Mutating a minibinder against Pseudovibrio GFA

The target is the glutathione-dependent formaldehyde-activating protein, GFA, from Pseudovibrio.

Target sequence: MSDLKIYKGKCLCGEVSFKAEAPKKEVGLCHCTMCRRWNSGPFHALAIPFDALKVESGEENISYYRSSDYARRAFCSNCGSSLFYHGDKIPEIAHEVYFSAGLLEEPTGLKMAGHIFCASKGDYYEIEGDLPQHETV

Starting binder sequence: GLFEATLRRFNPDGTVYSAVTVEVPFDPHGFDVYDRLMEISKDLVARLGDSSKGLKEIPLIDDDSAGVLLSRKDDDGNIVRYKVQLRRIQ

Structure prediction before any mutation:
């Protein structure tokens, strides 16, 4: 049984702050075009049970963009920070969100686990290192 | 658009057990994209001669490609894993 880790963080402007207990200690990197348009770069995702994500302040500044019929993306309405991806209409993952690791207070203790949608990466960068690289998933 | 869809079934050690490839019409921006991708995935599983009963599906969709992680339990309770990959044909 994995020990839970407590993560804390906030958006760029600080209006949205949060705390999450999660068993995952690894971050995946998604290179798909949707993530690159959303973040101006690949998305560093930490899977967090949705019911474990506690908004400590600024819940009224959390806005959702319905990016598809199966998923939404949360962002801060004041500063635009990308908060998380939620496949809320996909039964197998609706219970989790994929949280933007860049918002977390350091030290996080996180490690990179690998890369997905590498076939969609921007042509202006290379993926370095020996971590798994999946063409899609 | 027209996509090449490949399903791979994996052995427990991660090597490919079997695979099938078809060409399918698919719209990654369609309002029914989730349901359509699930239909494609089930058709591919059936083409391998496997049951899709109890199939769990996790799709991720991009402009020119898509992926689906699939799993089910066999009659002995073992997990059978598949990956579906769609790639736009030019």
């Amino acid at each position: 049984m994995s020990d839970l880790k407590i993560y804390k963080g906030k958006c760029l402007c600080g209006e949205v702050s949060f705390k999450a207990e999660a068993p995952k200690k690894e971050v995946g990197l998604c290179h798909c075009t949707m993530c690159r348009r959303w973040n101006s770069g690949p998305f560093h995702a930490l899977a967090i049970p949705f019911d474990a994500l506690k908004v400590e302040s600024g819940e009224e500044n959390i806005s959702y963009y319905r990016s598809s019929d199966y998923a939404r993306r949360a962002f801060c309405s004041n500063c635009g920070s990308s908060l998380f991806y939620h496949g809320d209409k996909i039964p197998e993952i609706a219970h989790e969100v994929y949280f933007s690791a860049g918002l977390l207070e350091e030290p996080t203790g996180l490690k990179m686990a690998g890369h997905i949608f590498c076939a969609s990466k921007g042509d202006y960068y290379e993926i370095e290192g020996d971590l798994p690289q999946h063409e899609t998933v | 658009g027209l996509f090449e869809a490949t399903l791979r079934r994996f052995n427990p050690d991660g090597t490919v057990y079997s695979a099938v490839t078809v060409e399918v019409p698919f719209d990654p921006h369609g309002f029914d994209v989730y349901d359509r991708l699930m239909e494609i995935s089930k058709d591919l599983v059936a083409r391998l001669g496997d049951s899709s009963k109890g199939l769990k599906e996790i799709p991720l969709i991009d402009d020119d490609s898509a992926g689906v992680l699939l799993s089910r339990k066999d009659d002995d309770g073992n997990i059978v894993r598949y990956k579906v990959q769609l790639r736009r044909i030019q």

The structures and binding effects described here, however plausible, are computed predictions and have not been measured.

Problem: Could Tyr34 to Asn, in the binder's first helix, give it a tighter hold on the target?

Solution: No, the predicted hold is far looser. Tyr34 rests against target Tyr70 and Ile90, and with Asn the binder cannot be placed reliably. A short polar amide is probably a poor substitute for a broad ring between these side chains. The starting design remains the incumbent, the best so far.

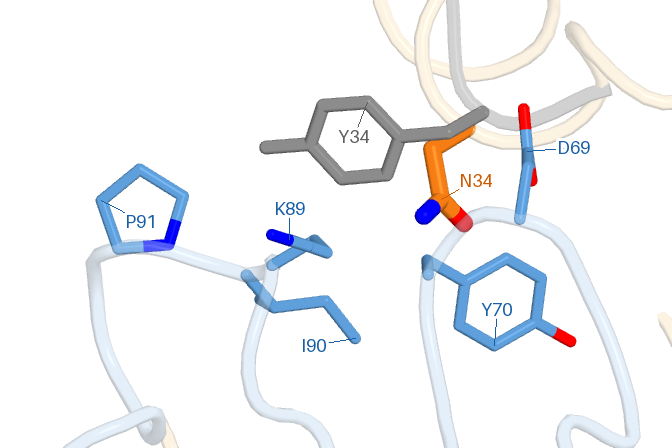
Binder Tyr34 (gray) to Asn (orange), overlaid on the earlier pose, with target residues including Tyr70 and Ile90 in blue. Dashes in these pictures mark polar contacts in a single prediction; the text counts only contacts that most of the models share.

Problem: Is Pro59 to His, in the binder's third strand, deleterious to binding?

Solution: Yes, it is predicted to be severely deleterious. Pro59 lies against target Ile90, while the His variant has no convincing bound arrangement. The larger, more polar ring may fit badly against that hydrophobic side chain.

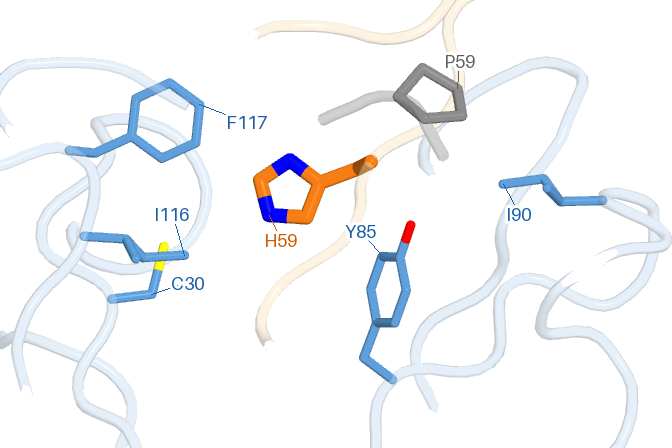
Binder Pro59 to His, with target Tyr85, Ile90 and Phe117.

Problem: Explain what Asp62 to Leu, in a binder loop, does to binding.

Solution: It greatly impairs predicted binding. Asp62 touches target Cys32, Thr33 and Phe117, and hydrogen bonds to the target's Thr33 and Met34 backbone and its Thr33 and Ser120 side chains. Leu is similar in size but its side chain accepts no hydrogen bonds, which likely explains why the binder's position becomes uncertain.

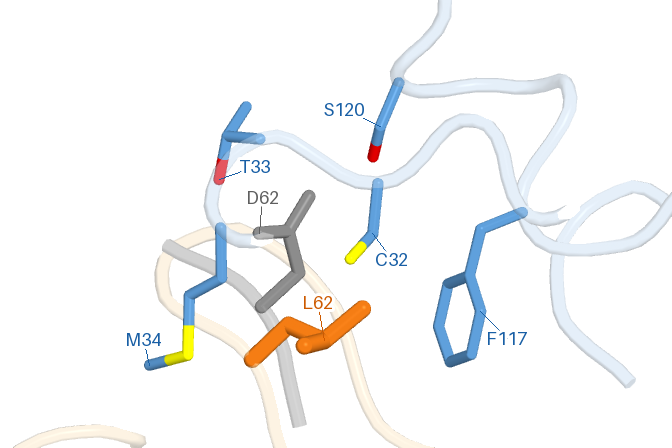
Binder Asp62 to Leu, with target Thr33, Met34 and Ser120.

Problem: If we swap in Ser65 to Tyr, in the binder's fourth strand, does it hold the target any differently?

Solution: Yes, it is predicted to hold on far better. Ser65 only grazes the target, whereas Tyr lies against target Phe117, Ala119 and Thr136, plausibly filling space that serine leaves open. Hydrogen bonds also appear from the backbone of binder Val33 and Tyr34 to target Asp69, and from binder Gln85 to target Thr136. This variant becomes the incumbent.

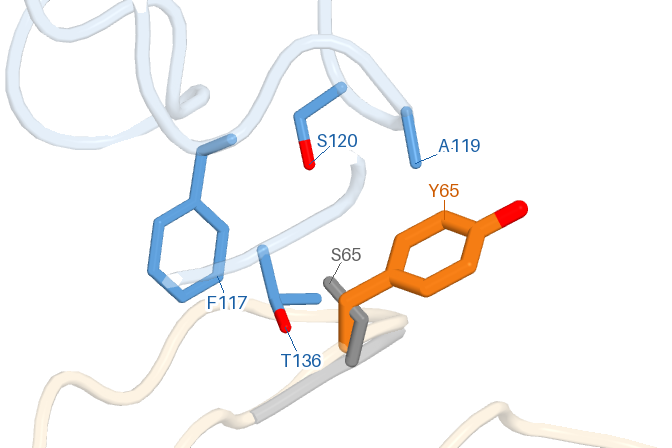
Binder Ser65 to Tyr, with target Phe117, Ala119 and Thr136.

Problem: With Glu57 to Met in its third strand, does the binder hold on more tightly?

Solution: Seemingly yes, in the prediction. Both side chains merely brush target Ile90 and Glu92, so direct contacts do not explain the gain, although removing a negative charge near Glu92 may help. Elsewhere, binder Tyr34 reaches target Pro91, binder Pro59 meets target Tyr70, and binder Asp32 comes close to the similarly charged target Asp69. Met57 joins Tyr65 in the incumbent.

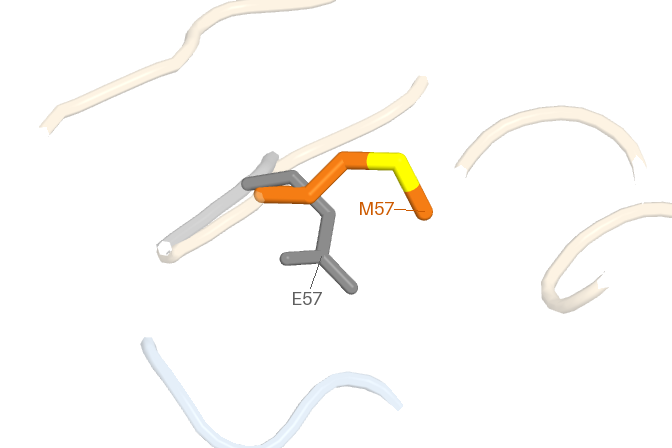
Binder Glu57 to Met, with no target residue near enough to draw.

Problem: Could Asp62 to Ile give the binder a tighter hold on the target?

Solution: No, a much looser hold is predicted, with no dependable placement. The incumbent's Asp62 hydrogen bonds to target Thr33 and Ser120, and a branched hydrocarbon would presumably leave those polar groups without their partner.

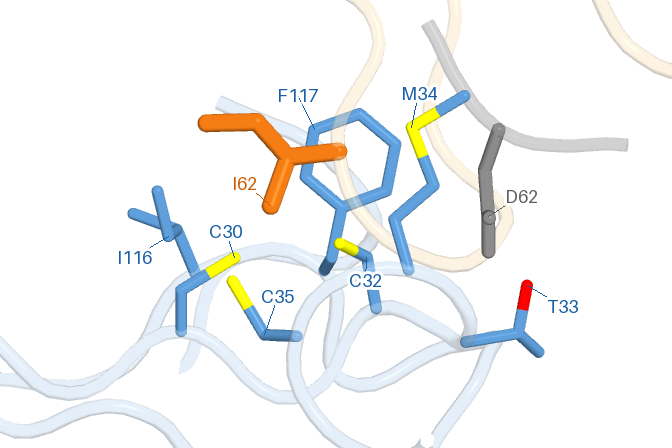
Binder Asp62 to Ile, overlaid on the earlier pose, with target Cys32, Thr33 and Phe117.

Problem: Is the binder pair Tyr34 to Met and Tyr65 to Met deleterious to binding?

Solution: Yes, strongly so in the model. Met65 keeps the target neighbors Tyr65 had, but Met34 retains only target Tyr70, losing Ile90, Pro91 and the backbone hydrogen bond to Asp69. Binder Val33 also loses its bond to target Asp69, and binder Pro59 parts from target Tyr70. The losses suggest that position 34 misses its ring, but this trial cannot separate the mutations.

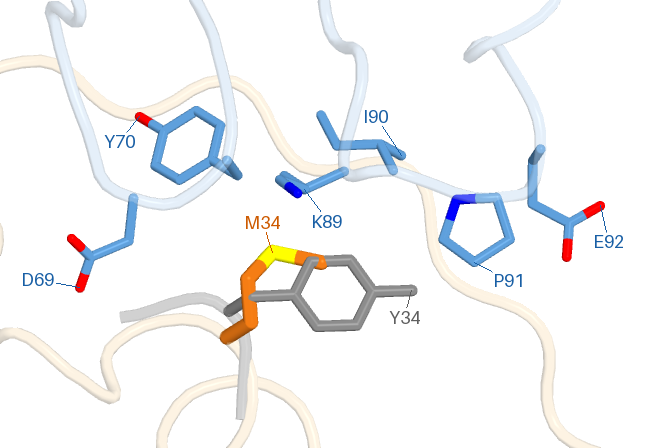
Binder Tyr34 to Met, with target Asp69, Tyr70, Ile90 and Pro91.

Problem: Explain what Asp62 to Phe does to the binder's grip.

Solution: It sharply impairs the computed grip, and no trustworthy complex emerges. An aromatic ring might seem a good neighbor for target Phe117, but it cannot replace the hydrogen bonds to target Thr33 and Ser120, and may be too bulky as well.

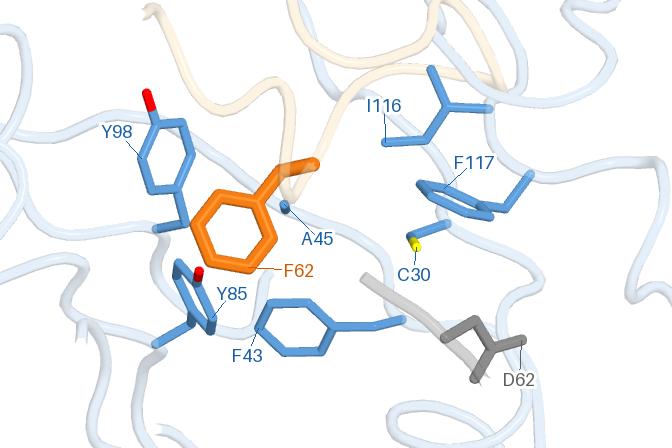
Binder Asp62 to Phe, overlaid on the earlier pose, with target Tyr85, Ile116 and Phe117.

Problem: If we swap in the binder's Asp62 to Ala variant, does it hold on any differently?

Solution: Yes, it is predicted to lose much of its hold. Ala still touches target Phe117 but gives up Cys32, Thr33 and Ser120. Since even a small side chain fares badly, the likeliest common cause at this position is the loss of the carboxylate's hydrogen bonds.

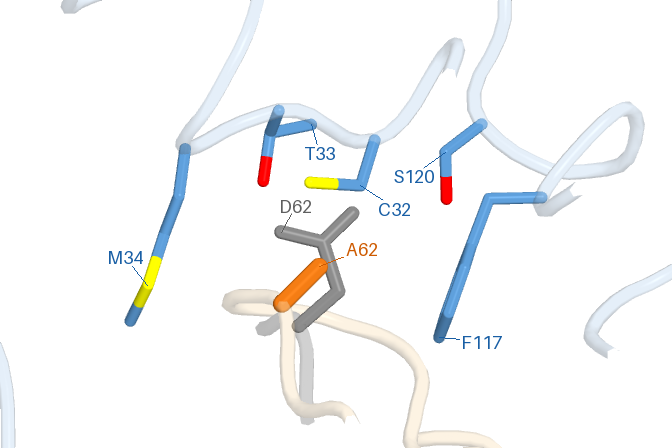
Binder Asp62 to Ala, with target Thr33, Phe117 and Ser120.

Problem: With Leu60 to Gly in its third strand, does the binder hold on more tightly?

Solution: Seemingly not; its predicted grip stays similar. Leu60 contacts target Phe117 and Val137, while Gly only skims Tyr70 and Phe117. Binder Ile61 picks up target Met34, and binder Asp32 leaves target Asp69. These shifts may compensate, or the leucine may simply contribute little. The incumbent keeps Leu60.

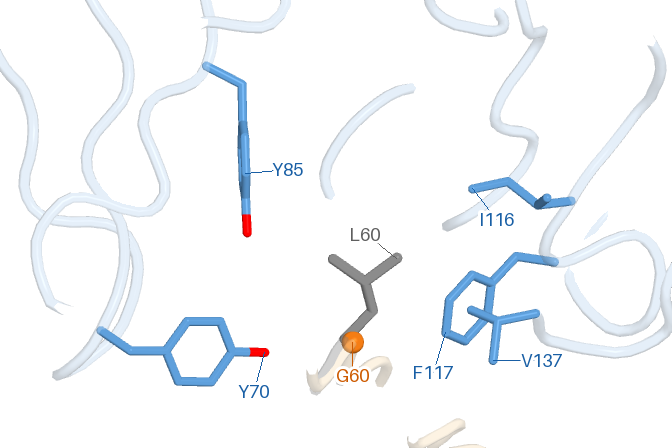
Binder Leu60 to Gly, with target Tyr70, Phe117 and Val137.

Problem: Could Lys56 to Ser, earlier in that strand, give the binder a tighter hold?

Solution: No, the modelled hold stays similar. Lys56 leans on target Glu92. Ser keeps that contact and adds a hydrogen bond, and the backbone of binder Met57 bonds to the same glutamate, while binder Tyr34 loses target Pro91. New hydrogen bonds may earn little when they replace bonds to water. The mutation is not carried forward.

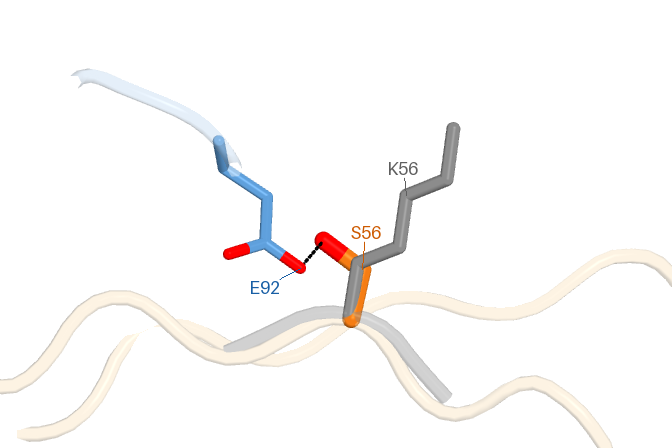
Binder Lys56 to Ser, with target Glu92.

Problem: Is Asp32 to Arg, in a binder loop, together with binder Pro59 to Asp, deleterious to binding?

Solution: Yes, the pair is predicted to be highly deleterious, leaving the bound position unresolved. Arg would remove the like-charge pairing with target Asp69, but Asp59 puts a charge where proline met target Tyr70 and Ile90. Burying that charge is a plausible cost, though neither mutation is tested alone.

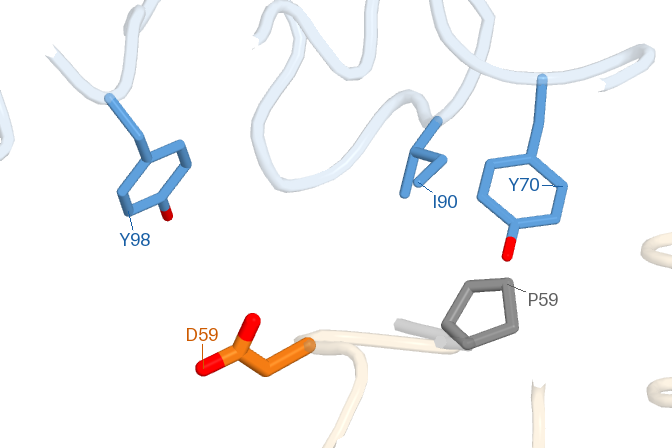
Binder Pro59 to Asp, overlaid on the earlier pose, with target Tyr70, Ile90 and Tyr98.

Problem: Explain what Leu60 to Tyr and Ala66 to Leu, in the binder's third and fourth strands, do to binding.

Solution: Together they heavily impair predicted binding, and the binder finds no clear placement. Leu60 sits against target Phe117 and Val137, and Ala66 scarcely reaches target Phe117 and Thr136. Enlarging both may crowd this patch, but either mutation could be responsible.

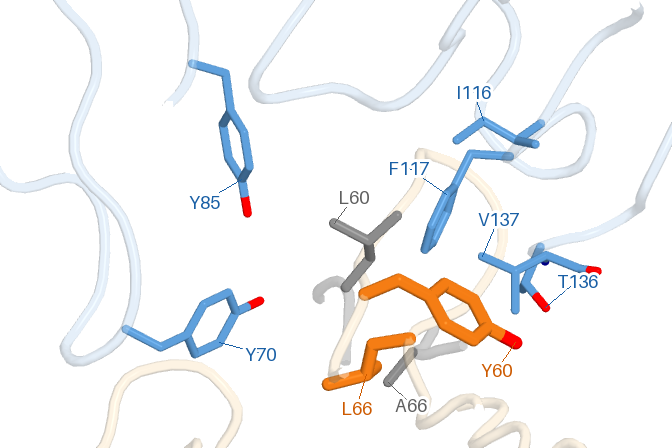
Binder Leu60 to Tyr and Ala66 to Leu, overlaid on the earlier pose, with target Phe117, Thr136 and Val137.

Problem: If we swap in Ile61 to Trp, in the binder's third strand, does it hold on any differently?

Solution: Yes, its predicted hold is far weaker. Trp still contacts target Tyr70, but the backbone hydrogen bond to that residue disappears, as do those from binder Val33 and Tyr34 to target Asp69. The large indole may push the backbones apart, and a new bond from binder Tyr34 to target Glu92 does not appear to compensate.

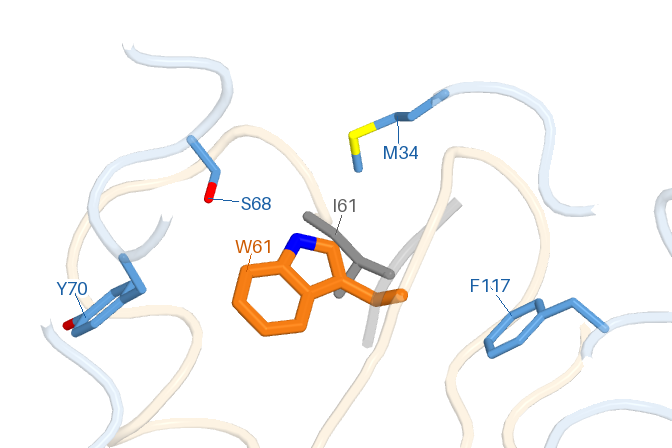
Binder Ile61 to Trp, with target Met34, Ser68 and Tyr70.

Problem: With Lys83 to Leu in its fifth strand, does the binder hold on more tightly?

Solution: Seemingly not; the computed grip is much the same. Lys83 touches target Val137 and hydrogen bonds to its backbone, whereas Leu hardly reaches it. Binder Tyr65 and Gln85 also lose close packing with target Thr136 and Glu135, respectively. These contacts at the end of the target chain seem to matter little. The incumbent keeps Lys83.

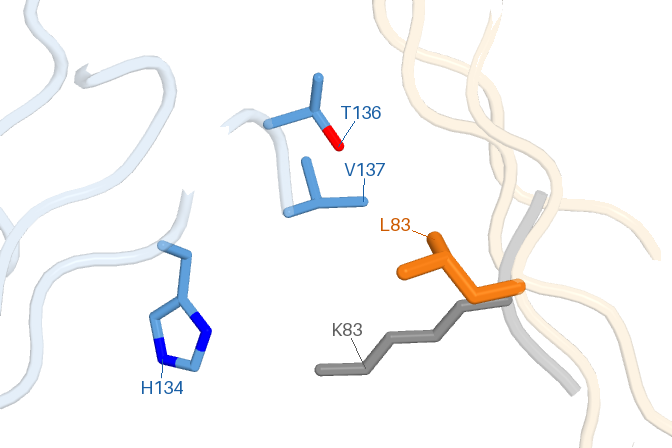
Binder Lys83 to Leu, with target His134, Thr136 and Val137.

Problem: Could Pro59 to Lys give the binder a tighter hold on the target?

Solution: No, the expected hold is far looser, with no credible docked arrangement. A long, charged side chain probably suits target Tyr70 and Ile90 much less well than proline's compact nonpolar ring.

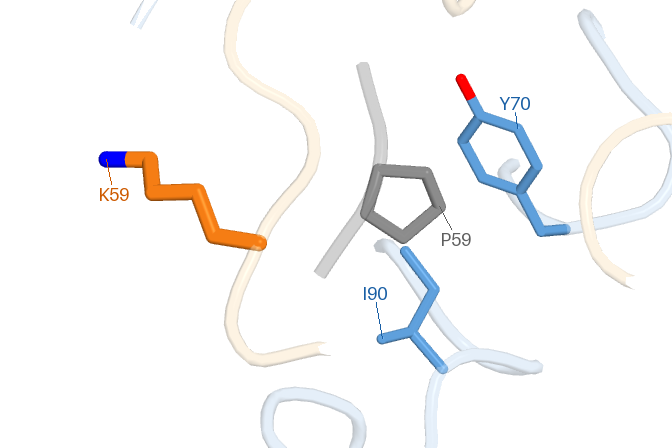
Binder Pro59 to Lys, overlaid on the earlier pose, with target Tyr70 and Ile90.

Problem: Is binder Pro59 to Ala deleterious to binding?

Solution: Yes, it is predicted to be deleterious, though less drastically than His or Lys. Ala makes only glancing contact with target Tyr70 and Ile90, and binder Tyr34 loses target Pro91 and its backbone bond to target Asp69. A small nonpolar residue seems easier to accommodate, but lacks proline's contact surface and backbone rigidity.

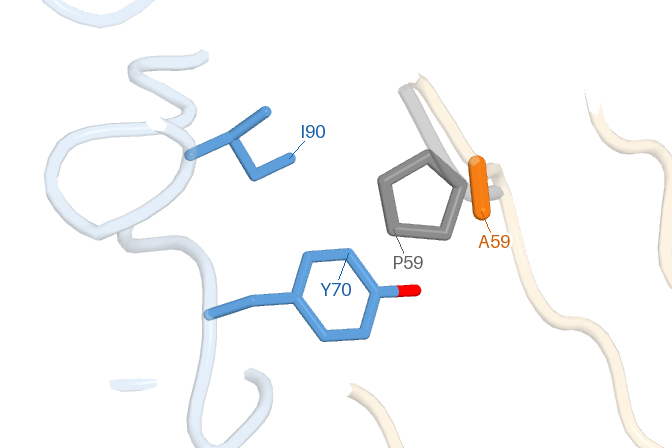
Binder Pro59 to Ala, with target Tyr70 and Ile90.

Problem: Explain what binder Leu60 to Val does to binding.

Solution: It leaves predicted binding essentially unchanged. The shorter Val still reaches target Phe117 and Val137. Together with the Gly trial, this suggests that the position tolerates smaller side chains. Leu60 stays in the incumbent.

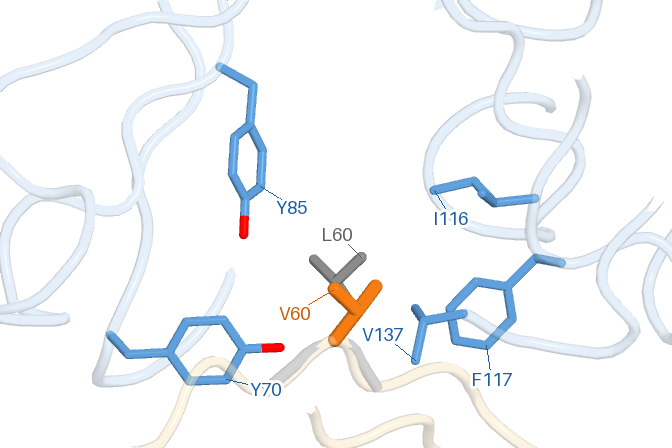
Binder Leu60 to Val, with target Phe117 and Val137.

Problem: If we swap in Phe31 to Ser, in a binder loop, along with binder Ile61 to His, is the hold any different?

Solution: Yes, the binder is predicted to hold on better. Position 31 only brushes target Asp69, before and after. His61 keeps the contact and backbone hydrogen bond with target Tyr70, adds a side-chain hydrogen bond to it, and reaches target Met34. Smaller than Trp and more polar than Ile, it may add bonding without crowding, though the credit belongs to the pair. Binder Tyr34 loses target Pro91 and binder Asp32 leaves target Asp69, but both shifts also occur in a neutral trial. Both mutations are carried forward.

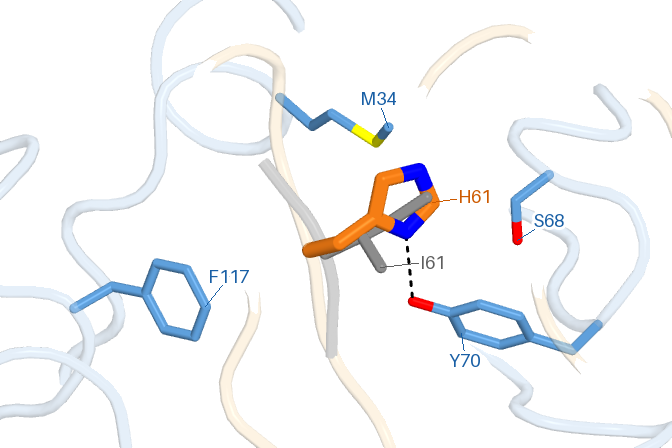
Binder Ile61 to His, with target Met34, Ser68 and Tyr70.

The best design overall combines Phe31 to Ser, Glu57 to Met, Ile61 to His and Ser65 to Tyr. It is predicted to bind far better than the start, with a confidently modelled interface.

Final binder sequence: GLFEATLRRFNPDGTVYSAVTVEVPFDPHGSDVYDRLMEISKDLVARLGDSSKGLKMIPLHDDDYAGVLLSRKDDDGNIVRYKVQLRRIQ

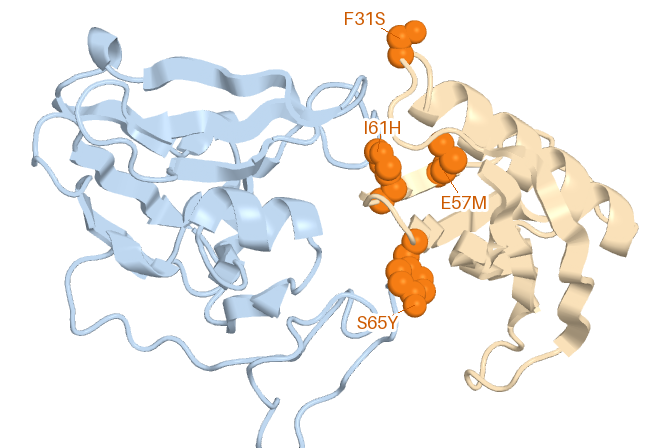
The final complex, with the target pale blue, the binder pale orange and side chains that differ from the start as orange spheres.

For this target, the predictions favor a binder with Asp62 hydrogen bonding to target Thr33 and Ser120, Tyr34 and compact Pro59 covering target Tyr70 and Ile90, and a large side chain like Tyr65 reaching target Phe117 and Ala119. Backbone hydrogen bonds to target Asp69 and Tyr70 accompany the better designs. The predictions also prefer Met to Glu at binder position 57, and favor a hydrogen-bonding His61 in combination with Ser31.

Binder positions 56, 60 and 83 look more forgiving, accepting Ser, Gly or Val, and Leu, respectively. The predictions argue against nonpolar residues at binder position 62, Asn at 34, the bulk of Trp at 61, enlarging 60 and 66 together, and every tested replacement of Pro59.